# Mutating a minibinder against the TnsD C-terminal domain protein

The target is the transposon Tn7 transposition protein TnsD C-terminal domain-containing protein from Aeromonas.

Target sequence: MHKRIYAPRIPSEIPLLSQMGFYQRKRFWRYHQENLARLVLHKGISIKEYAEMHGLELRLAYTKFRSVGVAALRQKFWARHRKQFNQELAANGMTVEAYIERHKLHQKNARQQLTRKPMSAIWEMHCRRYAHQSTFRKLTIAQYAKENDLNPSTTRHYIHKGDC

Starting minibinder sequence: MSGETKEERRARYREELPGLEEEIIDILAEVPPDVDLQDAVDEIGMILAERADTPEGRAFFRRVMDALERLVDERSR

This is the structural model for those sequences.
């Protein structure tokens, strides 16, 4: 279904945006924020891929999409597939390659994501907490680590694993 | 790349991404080799977008983000 998201020939819509009224511009970005969220959650795409598919100016896209919380959504995307893959592995001997093909997982890191080992409960909690807080405030991983008296390198390591 | 130390990764990223601050290079270098870079690259994109306020800055930003997404693809192989 979402395969039909197609980047227009014109890569930038800045002139059109500058000519939109206030409510037209808010509806435009609300639509794209919601659509990005759905595609990250269900297809695991990147912000850059989304911007290119829709001809959005890249700098503005990163600015407008900050509130979407793509890291948290991507974590949910992979958690769902890991759960499903492990169920099918246990039930039917599903292989990683067959699962990737069946579910059309286009991300090159799919094999790594599907076979990732669980993190400790403490680090799962921090992963989820950072992902949640970053949806409503500007929060770097380094700032999160400092606020929680954590080692920044270790925190970045576990948050980038995306097990949350 | 297998067995590459954190310092060797920093040096490689510094060479591949000329003009980036050490703080940004550190974000990439701290990602373990068995973890993909997409969340780090998205984070970097959000940081750099706030700074790109001139045509030259926007051109640099686009070039950097293209390079970062290539690094995501390369790590995923």
């Amino acid at each position: 279904m979402h395969k039909r998201i197609y980047a227009p020939r014109i890569p930038s819509e800045i002139p059109l945006l500058s000519q939109m009224g206030f409510y037209q511009r808010k509806r435009f970005w609300r639509y794209h924020q919601e659509n990005l969220a759905r595609l990250v959650l269900h297809k695991g795409i990147s912000i850059k891929e989304y911007a290119e598919m829709h001809g959005l100016e890249l700098r503005l896209a990163y600015t407008k999409f900050r509130s979407v919380g793509v890291a948290a959504l991507r974590q949910k995307f992979w958690a769902r597939h890991r759960k499903q893959f492990n169920q099918e592995l246990a039930a039917n001997g599903m292989t990683v390659e067959a699962y990737i093909e069946r579910h059309k997982l286009h991300q090159k890191n799919a094999r790594q994501q599907l076979t990732r080992k669980p993190m400790s409960a403490i680090w799962e909690m921090h992963c989820r907490r950072y992902a949640h807080q970053s949806t409503f405030r500007k929060l770097t991983i380094a700032q999160y680590a400092k606020e929680n008296d954590l080692n920044p390198s270790t925190t970045r390591h576990y948050i980038h694993k995306g097990d949350c | 790349m297998s067995g590459e130390t954190k310092e060797e990764r920093r040096a490689r990223y510094r060479e591949e991404l000329p003009g980036l601050e050490e703080e940004i290079i550190d974000i990439l270098a701290e990602v373990p080799p068995d973890v993909d870079l997409q969340d780090a690259v998205d984070e970097i994109g959000m940081i750099l977008a706030e700074r790109a306020d001139t045509p030259e800055g926007r051109a640099f930003f686009r070039r950097v983000m293209d390079a970062l997404e290539r690094l995501v693809d390369e790590r995923s192989r």

All structures and binding outcomes here are computed predictions, not experimental measurements.

## Candidate 1: E50D

Would the binder mutation E50D hurt binding relative to the reference, the best design so far, which at this point is the starting design?

Result: No, it is predicted to have no real effect, and the reference stays. Binder Glu50, in helix 3, rests against target Arg66 and forms a salt bridge with it. The shorter aspartate gives up the packing but keeps the bridge, suggesting that the packing adds little.

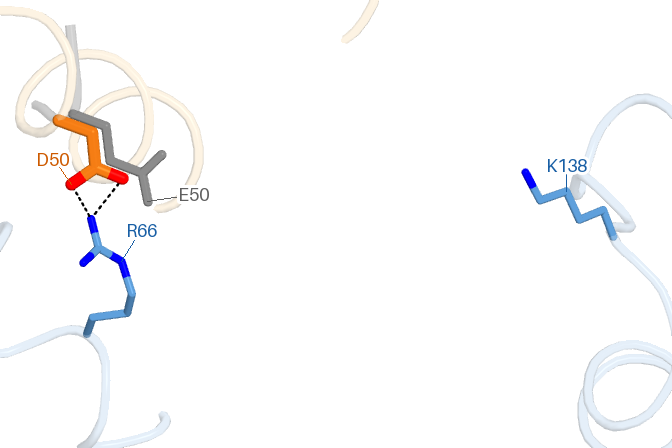
E50D beside target Arg66 and Lys138, with the old side chain gray, the new one orange and target residues blue. Dashes in these pictures mark polar contacts in a single prediction; the discussion ignores those that don't recur across predictions.

## Candidate 2: D42E

Is binding to the target enhanced by D42E?

Result: No, predicted binding is essentially unaltered, so Asp42 stays. This helix 3 aspartate touches target Ile47 and Val70 and pairs with Arg74. Glutamate keeps that salt bridge, trades Val70 for Tyr62 and hydrogen-bonds to the Ile47 backbone. The pose shifts, costing some contacts with target Ser46 and Arg66, so gains and losses may cancel.

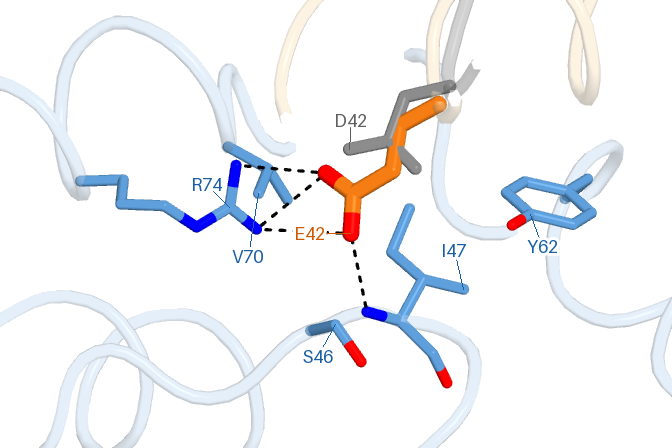
D42E with target Ile47, Tyr62, Val70 and Arg74.

## Candidate 3: M46F

Is M46F likely to strengthen binding?

Result: Yes, the predicted gain is large, and this candidate becomes the reference. Binder Met46, in helix 3, contacts only target Arg66, through packing and a backbone hydrogen bond. Phenylalanine nestles among target Ile47, Tyr62, Phe65 and Arg66. The binder repositions, shedding some packing elsewhere, while its Asp42 gains a hydrogen bond to target Tyr62. A broad, rigid ring probably fills this largely hydrophobic site better than flexible methionine.

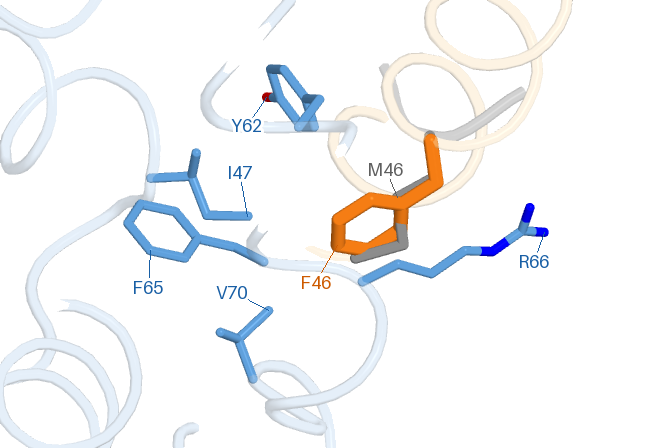
M46F with target Ile47, Tyr62, Phe65 and Arg66.

## Candidate 4: F61N

Is the F61N variant worse at binding than the reference, which now carries M46F?

Result: Yes, it is predicted to be far worse and is dropped. Binder Phe61, in helix 4, lies against target Leu58, Arg59 and Tyr62. With asparagine, the complex cannot be modelled reliably, so its contacts are unknown. A small polar amide presumably cannot replace the ring's nonpolar surface.

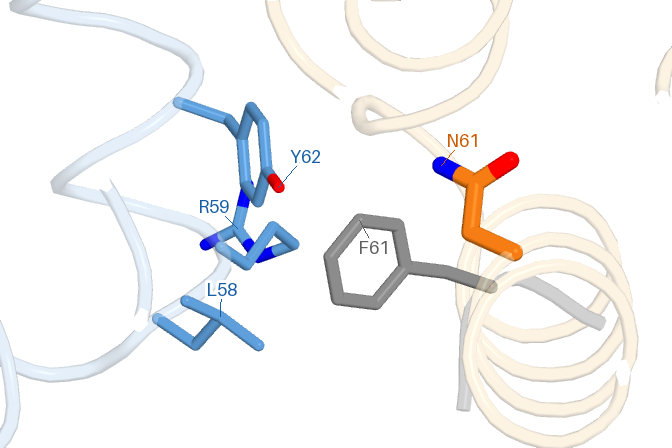
F61N laid onto the reference pose, with target Leu58, Arg59 and Tyr62.

## Candidate 5: A49W

Would A49W hurt how this binder sticks to the target?

Result: Yes, it is predicted to hurt badly, and Ala49 stays. This helix 3 alanine sits against target Arg59. The tryptophan variant yields no dependable binding arrangement, plausibly because the bulky indole has no room where the two proteins approach closely.

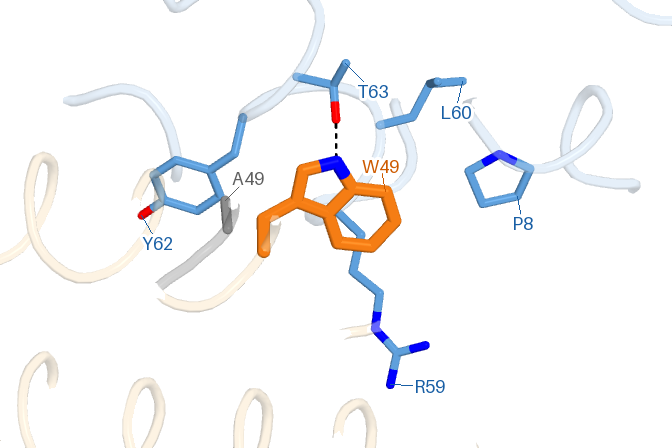
A49W with target Arg59, Leu60, Tyr62 and Thr63.

## Candidate 6: D39Y

Does D39Y enhance binding to the target?

Result: No, predicted binding is greatly diminished, and the mutation is discarded. Binder Asp39, in helix 3, touches target Ala71 and forms a salt bridge with Arg74. Tyrosine still meets Ala71 and hydrogen-bonds to the backbones of target Ala71 and Gln75, but it is uncharged. The lost salt bridge apparently outweighs both these bonds and the contacts gained elsewhere.

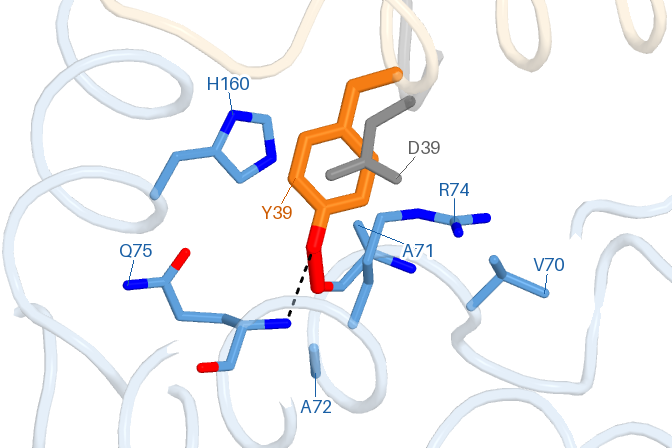
D39Y with target Ala71, Arg74 and Gln75.

## Candidate 7: A49G

Is A49G likely to strengthen binding?

Result: No, it is expected to weaken binding sharply, so the reference holds. Glycine replaces binder Ala49's packing against target Arg59 with a backbone hydrogen bond, and binder Phe46 loses touch with target Phe65. Removing the methyl group may loosen the fit and destabilize helix 3. Together with A49W, this suggests that the position needs a side chain, but a small one.

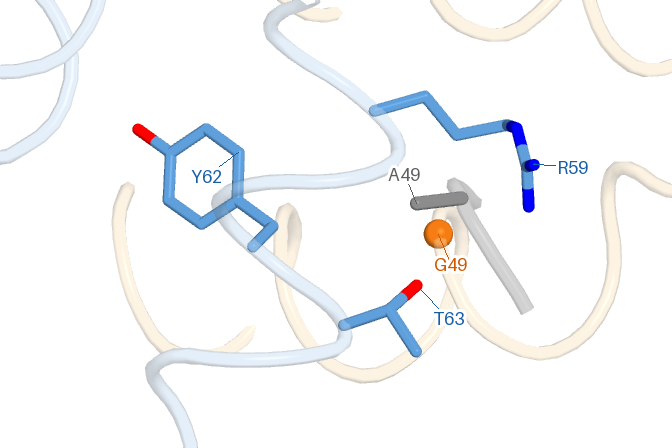
A49G with target Arg59, Tyr62 and Thr63.

## Candidate 8: E30Q

Is the E30Q variant worse at binding than the reference?

Result: Yes, it is computed to be worse and is not kept. Position 30 lies in binder helix 2, where neither glutamate nor glutamine makes lasting contact with the target. The pose moves, but the contacts do not explain the loss.

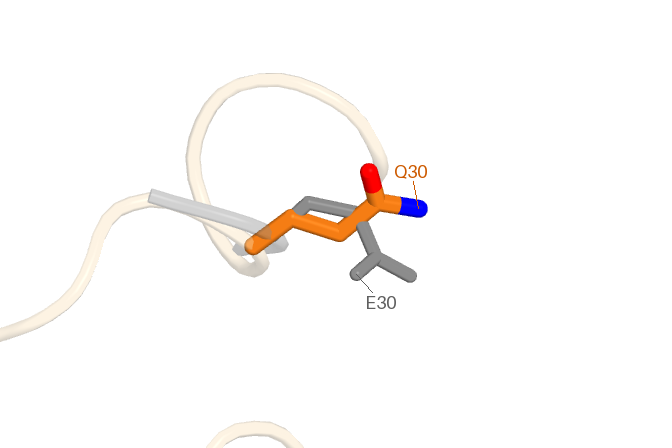
E30Q with the old binder laid onto the new pose and no target residue near enough to draw.

## Candidate 9: Q38D

Does Q38D give the target a stronger partner than the reference?

Result: No, the prediction is a much weaker partner, and Gln38 stays. This helix 3 glutamine lies against target Ser46 and Arg74. Aspartate reaches only Arg74 and, despite its charge, forms no salt bridge. The binder shifts, parting its Phe46 from target Phe65 and losing its Glu69 packing against target Lys48, though it gains other contacts. Reach may matter more here than opposite charge.

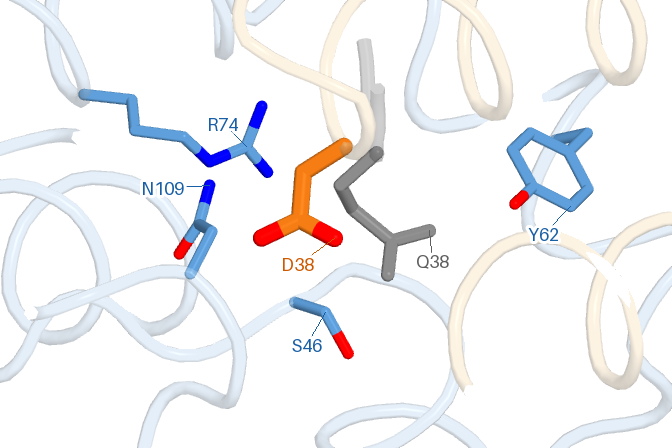
Q38D with target Ser46, Tyr62, Arg74 and Asn109.

## Candidate 10: G45S

Would G45S hurt the binder's hold on the target?

Result: Yes, the predicted harm is large, and the mutation is dropped. Binder Gly45, in helix 3, only grazes target Tyr62. With serine, no trustworthy placement of the binder emerges. Glycine may be useful for the space it leaves, since even a small side chain could crowd the tyrosine.

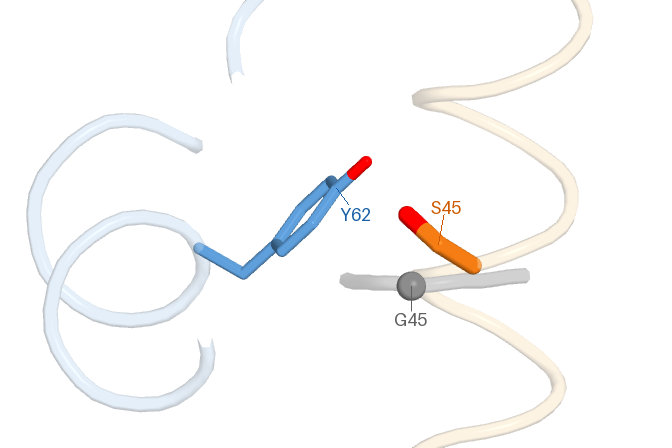
G45S laid onto the reference pose, with target Tyr62.

## Candidate 11: S76A

Is binding enhanced in the S76A variant?

Result: No, modelled binding is essentially unchanged, and Ser76 stays. In the binder's terminal loop, serine just brushes target Lys108, and alanine makes similarly faint contact with target His106 and Lys108. The hydroxyl seems to contribute little.

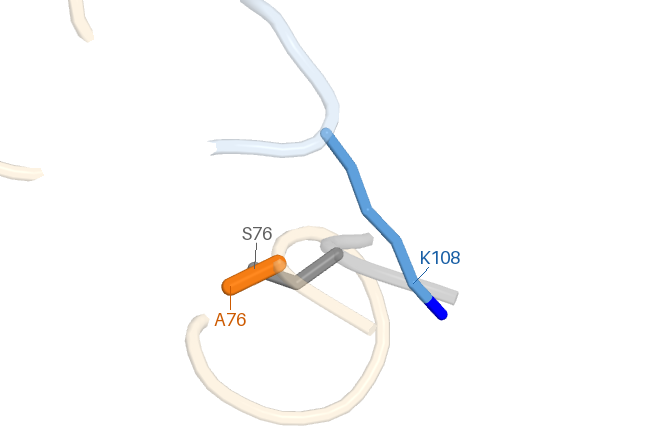
S76A with the old binder laid onto the new pose, beside target Lys108.

## Candidate 12: M65E

Is M65E likely to strengthen binding?

Result: No, it is predicted to weaken binding and is set aside. Binder Met65, in helix 4, rests on target Tyr62. Glutamate hydrogen-bonds to that tyrosine and also touches target Lys48 and Leu58. However, the pose changes: binder Asp42 loses its hydrogen bond and packing with Tyr62, and binder Phe46 leaves target Phe65. The new contacts may displace more valuable ones, and placing a charge against nonpolar surface may add a cost.

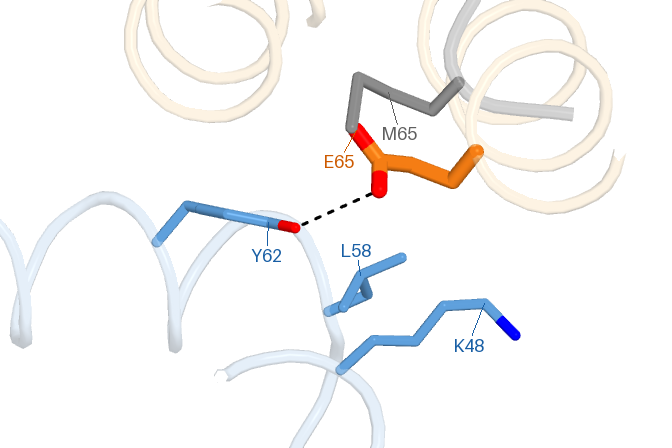
M65E with target Lys48, Leu58 and Tyr62.

## Candidate 13: E69H

Is the E69H variant worse at binding than the reference?

Result: No, it is predicted to be better, and the reference becomes M46F+E69H. Binder Glu69, in helix 4, lies along target Lys48 and forms a salt bridge with it. Histidine gives up the bridge, keeps the packing, and both touches and hydrogen-bonds to target Tyr62. As the pose adjusts, binder Asp36 gains a hydrogen bond to target Gln113, and binder Asp73 a backbone hydrogen bond with target Lys108. Unlike M65E, this mutation engages Tyr62 without displacing binder Asp42, which may explain the benefit.

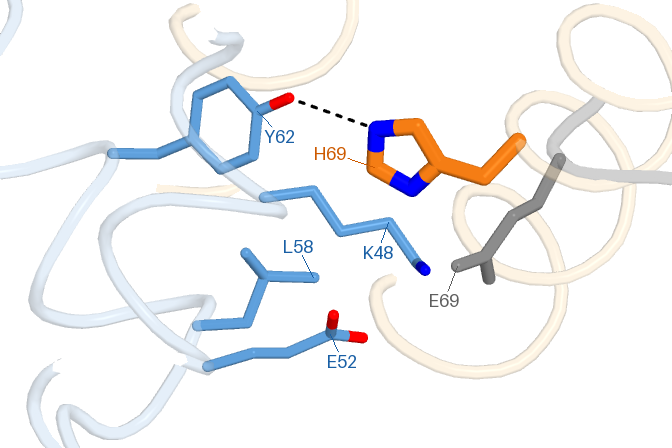
E69H with target Lys48, Glu52, Leu58 and Tyr62.

## Candidate 14: R58V

Does R58V give the target a stronger partner than the reference?

Result: No, the prediction is an equivalent partner, so Arg58 stays. This helix 4 arginine leans on target Arg59, which valine scarcely reaches. Binder Arg62 gains a salt bridge with target Glu57, while binder Ala49 and Asp73 lose contacts. Relief from neighboring positive charges, along with the new bridge, may offset those losses.

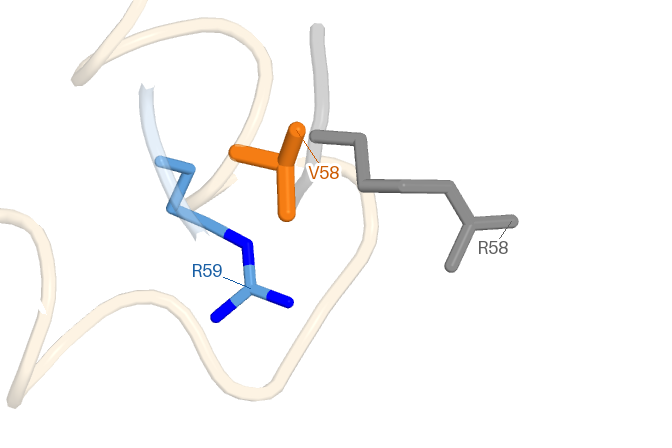
R58V with target Arg59.

## Candidate 15: F46I

Would F46I hurt how this binder sticks to the target?

Result: Yes, it is predicted to hurt severely, and Phe46 stays. Isoleucine retains target Arg66 but misses Ile47, Tyr62 and Phe65. Other losses include binder Asp42's hydrogen bond to target Tyr62 and binder Glu43's salt bridge with target Arg66. Since methionine also fares far worse than phenylalanine, hydrophobicity alone appears insufficient, and the ring's size and shape probably matter.

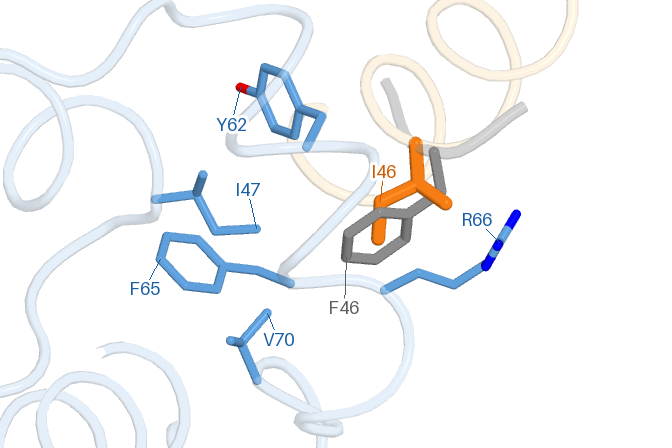
F46I with target Ile47, Tyr62, Phe65 and Arg66.

## What this target wants from a binder

The best design overall is M46F+E69H, predicted to bind far better than the starting design, with a confidently modelled interface.

Final sequence: MSGETKEERRARYREELPGLEEEIIDILAEVPPDVDLQDAVDEIGFILAERADTPEGRAFFRRVMDALHRLVDERSR

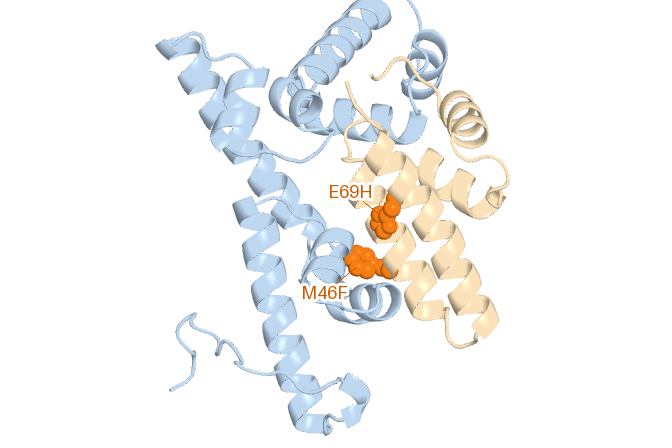
The final complex, with the target pale blue, the binder pale orange and the M46F+E69H side chains as orange spheres.

The predictions favor a binder whose helices 3 and 4 gather around target Tyr62. Binder position 46 does best with an aromatic ring that also reaches target Ile47, Phe65 and Arg66, while binder Phe61 covers target Leu58, Arg59 and Tyr62. Methionine is preferred to glutamate at binder position 65, and histidine, able both to pack and to hydrogen-bond, is preferred to glutamate at 69.

Around this core, the favored design pairs acids with target arginines: binder Asp39 and Asp42 with Arg74, and binder Glu43 and Glu50 with Arg66. Either acid serves at 42 and 50, at least in the starting design. Close approaches favor binder Gly45 and Ala49, and position 38 favors glutamine over the shorter aspartate. Binder positions 58 and 76 tolerate the mutations tried.

The predictions argue against removing the rings at binder positions 46 and 61, enlarging Gly45, making Ala49 bulky or stripping its methyl group, and trading Asp39's salt bridge for hydrogen bonds. They also favor keeping binder Glu30, for reasons the contacts do not reveal.